# Designing a minibinder against a CBM6 domain-containing protein from Paludibaculum

Target sequence: MKLLVALFCLAASAGPSNEIVARAAACTFGPRAGVQARVEQHGKTTVIANWIQPLDVPYWTVDVPRIGRYAVELVYAAKPASAGVRFTVTLQGYSMGMTKGVVQATKDEKLETFRIGDMELEPGRHRLFVQPENKAGQPAMMLERVQLHWIGN

Starting minibinder: SEEEADELLALAAFLNSSPGLTQDNRREFVRRVVASGVPPRDVARTARAAGRLSDEEIEEAVS

In silico complex, binder last:
């Protein structure tokens, strides 16, 4: 029953099993002690906000459906103060995929989609991490989601 | 526990994937993982494997 519902939902949507999506609304923060980042409403969506220290690391459990190369995109809004913040996206399962990016400011705190690179992944359960290198007090970004699209083997 | 394993994976990811961070950041992350309830010996083992902190720094941070 649950598998049929999941397959039906994927078949009924424009989102095939070639995609991996990690949304702010579903993240966990580690370490929990001293965390300042939080999940907040941003218009009709939800973002990771108050992300003003590099010690706040959001993570998700995701399933990688296919072996191969994935395009990595982030959907975020960012103030001018965040421009130039370096960050790493890591997927850790039995093997590890990694892509690095640099925050770009967005106009008027509007969400924009950024393709930051590619990574090679093997199927299975992974932990997805986003780790910024912002300074204390500097906001990293207002992240709505990370998404990966399979682009080939 | 699963929660402790997740905190240790986050620590490993932090130490291995962010070379532009300061030693103060690394030491404080270790302290927060301990403060989150992860056994100090497990934290120290993970931090030693990453090689970003000296044994002295790790010992001080987990104490």
């Amino acid at each position: 029953m649950k598998l049929l519902v999941a397959l039906f939902c994927l078949a009924a949507s424009a989102g095939p099993s070639n995609e991996i999506v990690a949304r702010a609304a579903a993240c966990t923060f580690g370490p929990r002690a001293g965390v300042q980042a939080r999940v907040e409403q941003h218009g009709k969506t939800t973002v990771i906000a108050n992300w003003i220290q590099p010690l706040d690391v959001p993570y998700w459990t995701v399933d990688v459906p296919r072996i191969g190369r994935y395009a990595v995109e982030l959907v975020y809004a960012a103030k001018p103060a965040s421009a130039g913040v370096r960050f790493t996206v890591t997927l850790q399962g039995y093997s590890m995929g990694m892509t690095k990016g640099v925050v770009q400011a967005t106009k008027d705190e509007k969400l924009e989609t950024f393709r930051i690179g590619d990574m090679e992944l093997e199927p299975g359960r992974h932990r997805l991490f986003v780790q910024p290198e912002n300074k204390a007090g500097q906001p990293a970004m207002m992240l709505e989601r990370v998404q990966l699209h399979w682009i080939g083997n | 526990s699963e929660e402790e394993a997740d905190e240790l994976l986050a620590l490993a990811a932090f130490l291995n994937s962010s070379p532009g961070l300061t030693q103060d950041n690394r030491r404080e992350f270790v302290r927060r993982v301990v403060a989150s309830g992860v056994p100090p010996r497990d934290v120290a083992r993970t931090a030693r494997a990453a090689g970003r902190l000296s044994d002295e720094e790790i010992e001080e941070a987990v104490s």

All structures and effects described here come from computational models, and none has been checked by experiment.

## Step 1: p.Glu7Asp, p.Phe29Ala and p.Arg32Gly

Together, these mutations are predicted to impair binding severely relative to the starting design, our template (the best design so far). In the template, Glu7 in helix 1 and Phe29 and Arg32 in helix 2 all meet target Pro31. Phe29 also covers target Leu55 and Val57, while binder Arg32 hydrogen-bonds to target Gln53 and the Gly34 backbone. The variant cannot be placed reliably, perhaps because shortening all three side chains removes too much support.

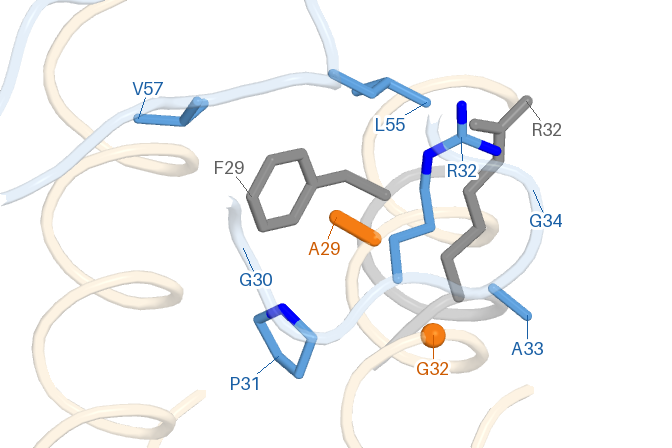
Binder p.Arg32Gly and p.Phe29Ala near target Pro31, Gly34 and Leu55, with old side chains in gray, new ones in orange and target residues in blue. These views use one predicted model apiece and draw its polar contacts as dashes; a bond that most other predictions lack is treated as absent in the text.

## Step 2: p.Ala10Tyr and p.Asn25Ile

This variant is expected to be a much weaker binder. In helix 1, Ala10 rests against target Phe129; tyrosine keeps that contact, reaches target Gly30 and hydrogen-bonds to target Tyr59. Ile25 in helix 2 meets target Leu55, which asparagine only grazes. However, binder Asp6 stops packing against target Tyr59 and binder Phe14 leaves Leu55, so the added bulk may displace helix 1.

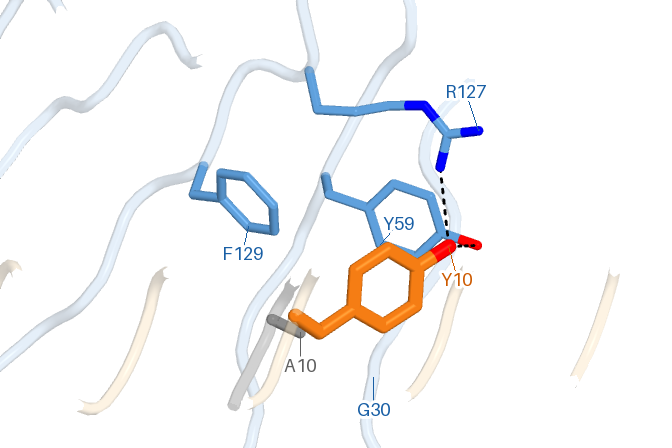
Binder p.Ala10Tyr with target Gly30, Tyr59, Arg127 and Phe129.

## Step 3: p.Asp6Arg and p.Gly20Ser

The pair is predicted to impair binding sharply. Asp6 in helix 1 forms a salt bridge with target Arg127; arginine forfeits it and puts a positive charge near target Arg32. Ser20, in the binder's connecting loop, gains a hydrogen bond to target Glu133. Charge reversal beside these arginines is the likelier problem in this pose.

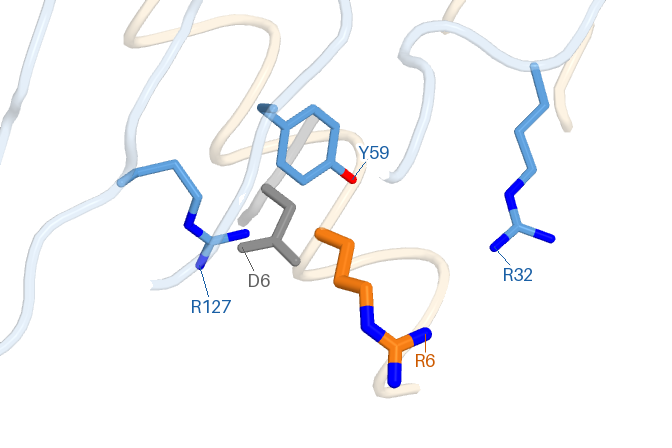
Binder p.Asp6Arg with target Arg32, Tyr59 and Arg127.

## Step 4: p.Glu2Leu and p.Phe29Gly

The result is expected to be a far weaker binder. Leu2, at the start of helix 1, loses the glutamate's salt bridge to target Arg127. Gly29 has no side chain to cover target Pro31, Leu55 and Val57, and may also loosen helix 2, where binder Arg32 gives up hydrogen bonds to target Gly34 and Gln53.

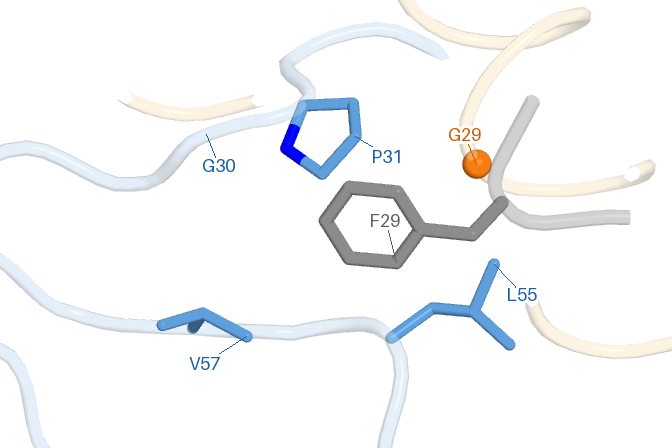
Binder p.Phe29Gly with target Pro31, Leu55 and Val57.

## Step 5: p.Pro19Trp and p.Leu21Met

These loop mutations are predicted to impair binding. Trp19 reaches target Met98, whereas the proline makes little contact. Met21, however, abandons the leucine's packing against target Pro54 and Glu133, and binder Ser17 loses its backbone hydrogen bonds to target Thr88 and Lys100. The loop seems to give up more than it gains.

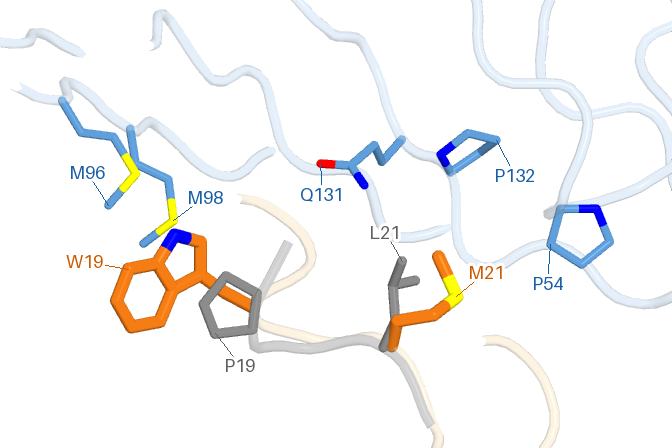
Binder p.Pro19Trp and p.Leu21Met near target Pro54, Met98 and Gln131, with the old binder superposed on the new pose.

## Step 6: p.Glu7Phe and p.Ser36Asp

This combination is predicted to improve binding. Phe7 trades the glutamate's hydrogen bond to the target Arg32 backbone for broader packing against target Gly30, Pro31, Arg32 and Tyr59, a surface that plausibly suits an aromatic ring. Asp36, late in helix 2, retains the serine's hydrogen bonds to the backbone of target Arg32 and Ala33 and fits more closely against that loop. Either could be responsible, and both enter the template.

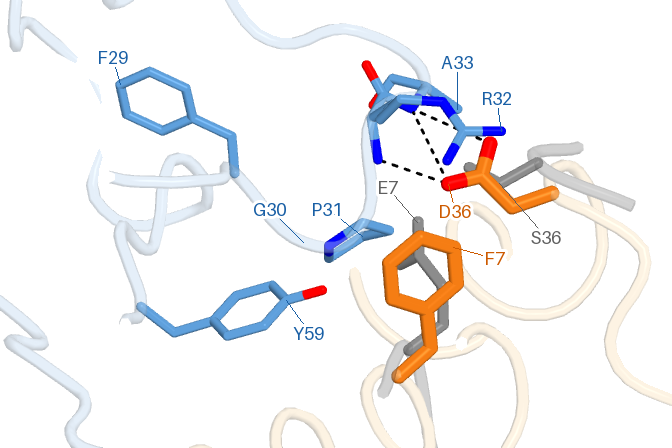
Binder p.Glu7Phe and p.Ser36Asp with target Pro31, Arg32, Ala33 and Tyr59.

## Step 7: p.Ala10Lys and p.Phe14Tyr

With these helix 1 mutations, the design is expected to be a much weaker binder. Lys10 adds target Tyr59 to the alanine's contact with target Phe129, and Tyr14 keeps target Leu55 and Val57 while adding Gln131. Placing a charge and a hydroxyl against largely nonpolar surface may cost more in lost hydration than the packing repays.

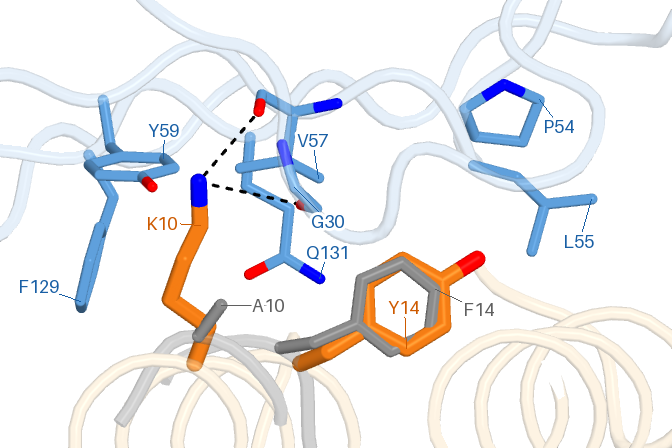
Binder p.Phe14Tyr and p.Ala10Lys with target Leu55, Val57, Tyr59, Phe129 and Gln131.

## Step 8: p.Leu21Phe and p.Arg32Lys

These substitutions are predicted to impair binding greatly. Phe21 only skims target Pro54, where leucine sits snugly. Binder Lys32 keeps the charge and the hydrogen bond to the target Ala33 backbone, but loses both packing and hydrogen bonding with target Gly34. Arginine's broad guanidinium group probably spans this loop better than a single amine.

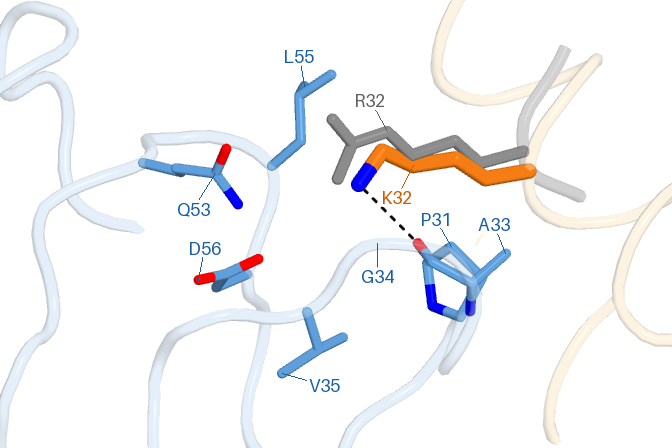
Binder p.Arg32Lys with target Pro31, Ala33, Gly34 and Leu55.

## Step 9: p.Asp6Glu, p.Phe29Val and p.Asp36Ser

The triple mutant is expected to be a far weaker binder. Its pose shifts, and Glu6 holds neither the aspartate's hydrogen bond to target Tyr59 nor its salt bridge to target Arg127. Val29 retains only target Leu55, and Ser36 no longer hydrogen-bonds to target Arg32 and Ala33. Since serine makes those bonds in the starting design, their loss probably reflects the shift.

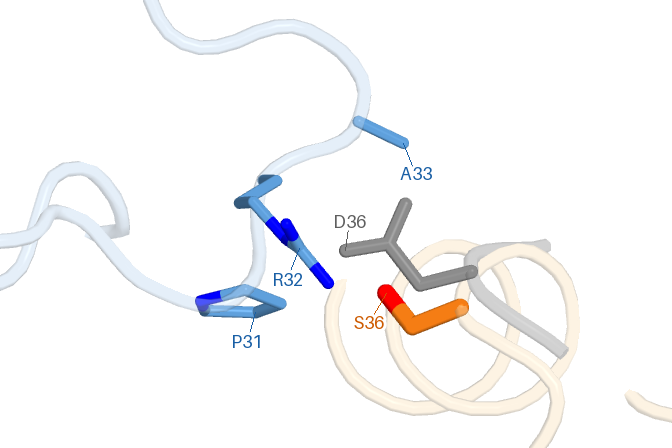
Binder p.Asp36Ser with target Pro31, Arg32 and Ala33.

## Step 10: p.Leu15Met and p.Asn25Glu

Here the mutations are predicted to improve binding, and both are carried forward. Leu15 in helix 1 has no lasting target contact, but the longer, flexible methionine reaches target Leu55, Val57 and Gln131. Glu25, like asparagine, only brushes target Pro54 and Leu55.

The pose also shifts: binder Phe7 now meets target Arg127 and Phe129, binder Glu2 loses its salt bridges, and binder Glu3 switches from target Arg32 to Arg125. Met15 is the more obvious contributor, though it is not tested alone.

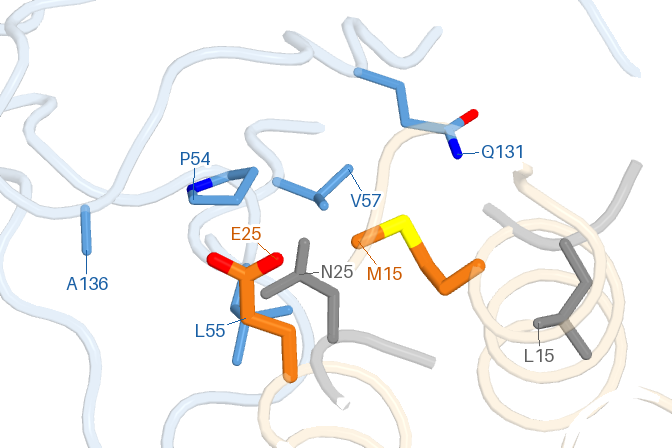
Binder p.Leu15Met and p.Asn25Glu with target Pro54, Leu55, Val57 and Gln131.

## Step 11: p.Phe14Tyr and p.Met15Tyr

The two tyrosines are predicted to impair binding substantially. In the template's shifted pose, Phe14 lies against target Met98, Phe129 and Gln131; Tyr14 keeps only Gln131. Tyr15 gains a hydrogen bond to the target Pro54 backbone but loses Leu55 and Gln131. The new polar contact apparently cannot replace the lost packing.

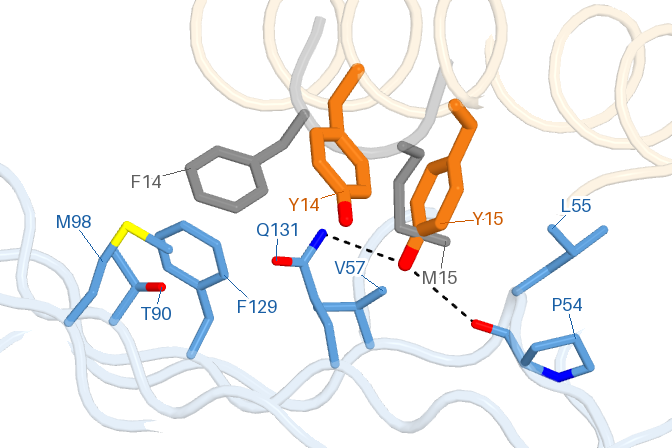
Binder p.Met15Tyr and p.Phe14Tyr with target Pro54, Leu55, Met98, Phe129 and Gln131.

## Step 12: p.Ala10Met, p.Arg32Leu and p.Asp36Met

This design is expected to be a much weaker binder. In the template, binder Arg32 bonds to target Gly34, Gln53 and Asp56, and Asp36 to the backbone of target Arg32 and Ala33. With nonpolar replacements the binder docks differently, and Leu32 and Met36 both land by target Phe129. Met10 meets target Gln92 and Arg127. The polar side chains probably help fix where helix 2 sits.

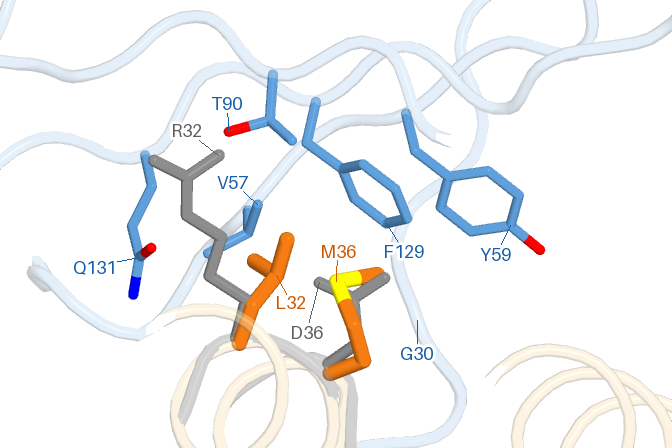
Binder p.Arg32Leu and p.Asp36Met with target Val57, Tyr59, Thr90 and Phe129, with the old binder superposed on the new pose.

## Step 13: p.Leu21Met and p.Phe29Tyr

Both are modest chemical changes, yet together they are predicted to impair binding strongly. Met21 again loses the leucine's packing, here against target Pro54 and Leu55. Tyr29 preserves the ring's contacts and adds a hydrogen bond to the target Gly30 backbone. That points toward position 21, although burying the hydroxyl could also be costly.

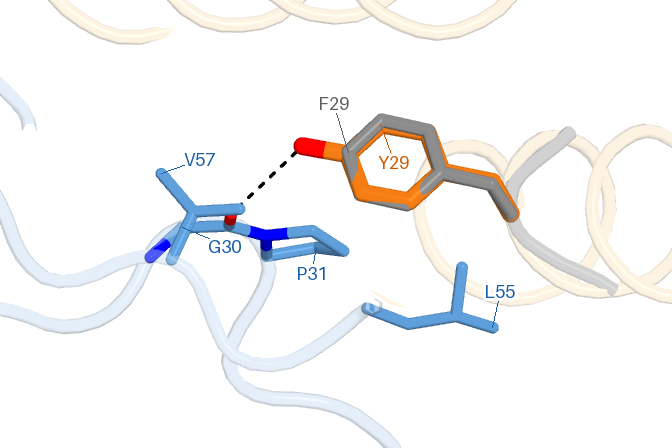
Binder p.Phe29Tyr with target Gly30, Pro31, Leu55 and Val57.

## Step 14: p.Ala10Arg and p.Glu28Pro

A far weaker binder is expected from this pair. Arg10, like alanine, hardly reaches target Gln92. Pro28 loses the glutamate's contact with target Leu55 and, lacking an amide hydrogen, may distort helix 2. That would fit with binder Arg32, a turn away, losing its hydrogen bonds to target Gly34 and Gln53.

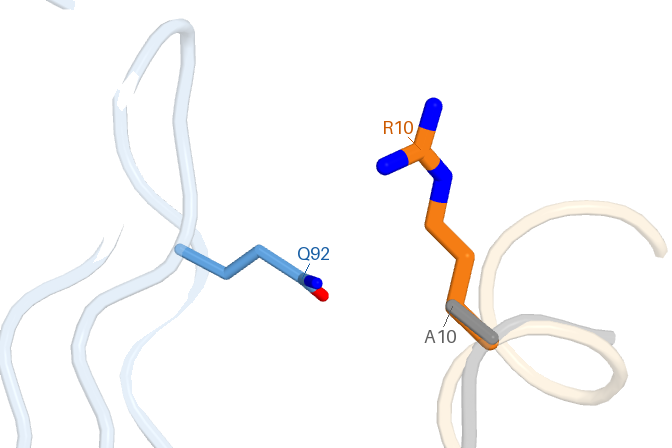
Binder p.Ala10Arg with target Gln92.

## Step 15: p.Glu3Leu, p.Arg32Phe and p.Asp36Lys

These mutations are predicted to impair binding severely. Leu3 cannot form the glutamate's salt bridge with target Arg125, Phe32 lacks the arginine's hydrogen-bond donors, and Lys36 reverses the charge beside target Arg32. No dependable pose emerges, plausibly because both helices lose polar anchors at once.

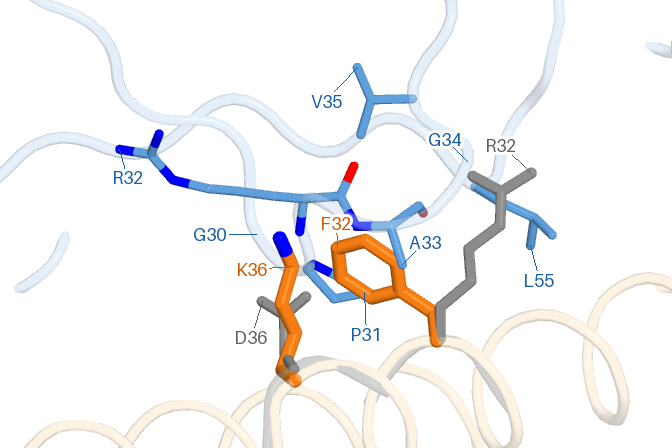
Binder p.Arg32Phe and p.Asp36Lys near target Pro31, Arg32, Ala33 and Gly34, with the variant superposed on the earlier design's pose.

## Step 16: p.Glu3Asp, p.Ala10Phe and p.Ala12Leu

This helix 1 variant is expected to be a stronger binder, and it becomes the template. Asp3 pairs with both target Arg125 and Arg127, whereas glutamate engages only Arg125. Phe10 reaches target Gln92, Met96 and Phe129, apparently filling space that alanine leaves open. Position 12 stays off the interface, and the individual contributions are unresolved. The contrast with tyrosine at position 10 in step 2 may reflect the changed pose, the hydroxyl or the accompanying mutations.

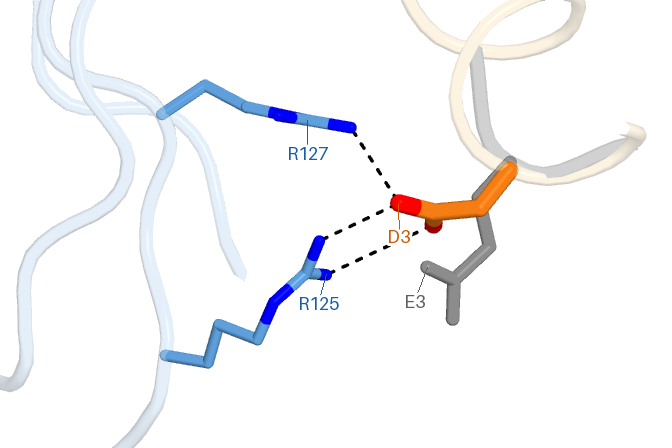
Binder p.Glu3Asp with target Arg125 and Arg127.

## Step 17: p.Phe7Glu and p.Glu25Ser

The changes are predicted to impair binding considerably. Glu7 hydrogen-bonds to target Tyr59 and forms a salt bridge with target Arg127, but loses the ring's contact with Phe129. Binder Asp3 meanwhile loses Arg127, so a salt bridge is merely exchanged. Ser25 largely withdraws from target Leu55, which Glu25 now contacts. Reduced packing at both sites may explain the result.

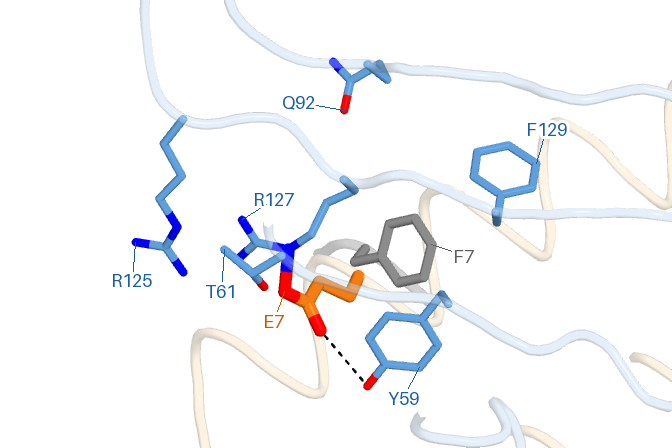
Binder p.Phe7Glu with target Tyr59, Arg125, Arg127 and Phe129.

## Step 18: p.Ser1Asp, p.Asp6Arg and p.Asp24Ala

These mutations are predicted to leave binding essentially unchanged, and the template stays as it is. The N-terminus, position 6 and position 24 in helix 2 make no persistent target contact before or after. Unlike in step 3, Asp6 has no salt bridge to lose, which probably explains why arginine is now tolerated.

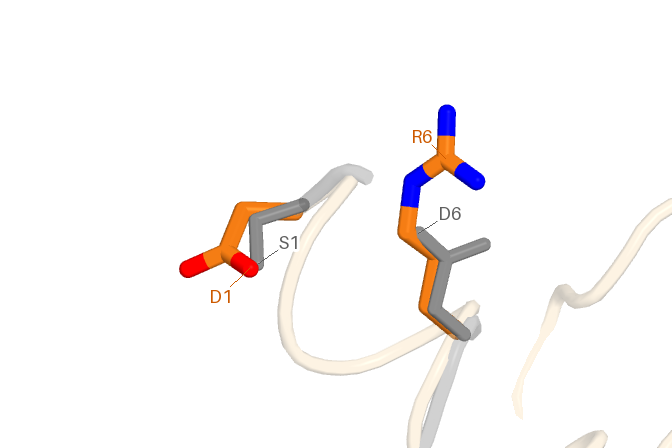
Binder p.Ser1Asp and p.Asp6Arg, with no target residue close enough to be drawn.

## Step 19: p.Phe7Leu and p.Ala35Val

The variant is expected to be a much weaker binder. In the template, Phe7 lies against target Tyr59, Arg127 and Phe129, while Ala35 in helix 2 just grazes target Ala33. Leucine lacks the flat aromatic face, and β-branched valine suits a helix less well than alanine. Without a trustworthy pose for the variant, both explanations remain tentative.

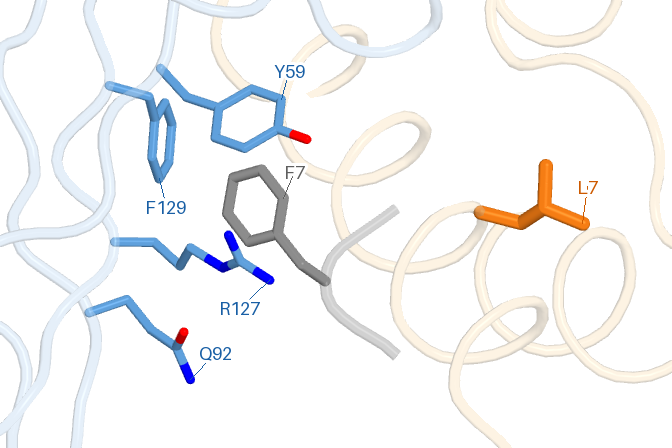
Binder p.Phe7Leu near target Tyr59, Arg127 and Phe129, with the variant superposed on the earlier design's pose.

## The final design and what the target wants

The best design comes from step 16 and carries p.Glu3Asp, p.Glu7Phe, p.Ala10Phe, p.Ala12Leu, p.Leu15Met, p.Asn25Glu and p.Ser36Asp. Its interface is modelled with confidence, and it is expected to be a far stronger binder than the starting design.

Final sequence: SEDEADFLLFLLAFMNSSPGLTQDERREFVRRVVADGVPPRDVARTARAAGRLSDEEIEEAVS

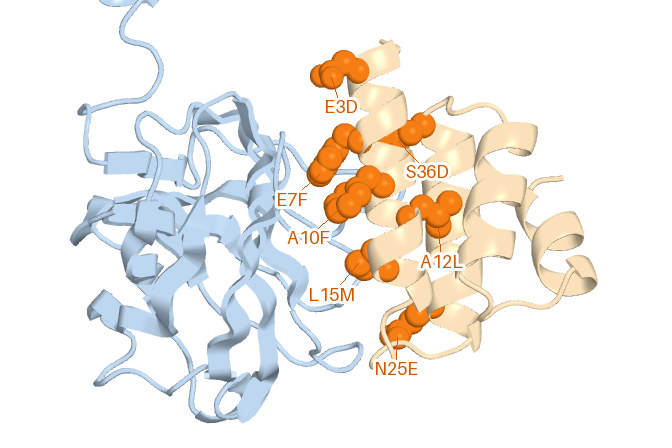
The whole final complex, with the target in pale blue, the binder in pale orange and side chains that differ from the start as orange spheres.

The predictions favor a hydrophobic face on helix 1 laid across the target's strands. Binder Phe7, Phe10, Leu11 and Phe14 surround target Phe129, Met15 reaches target Leu55, Val57 and Gln131, and Leu8 meets target Gly30 and Pro31. At the edge, they favor an acidic residue at position 3 facing target Arg125 and Arg127, while binder Glu4 hydrogen-bonds to target Tyr59.

Against the target's loops, they favor binder Leu21 beside target Pro54 and Leu55, and Phe29 across target Pro31 and Leu55. Binder Arg32 supplies both packing and polar bonds to target Gly34, Gln53 and Asp56, and binder Asp36 hydrogen-bonds to the backbone of target Arg32 and Ala33.

The predictions argue against replacing binder Leu21 or Arg32, shrinking Phe7 or Phe29, adding a hydroxyl to Phe14, placing a positive charge at position 10 or 36, and putting proline in helix 2. Because every step combines mutations, these preferences are inferences, best supported where they recur, as at binder positions 21, 29 and 32.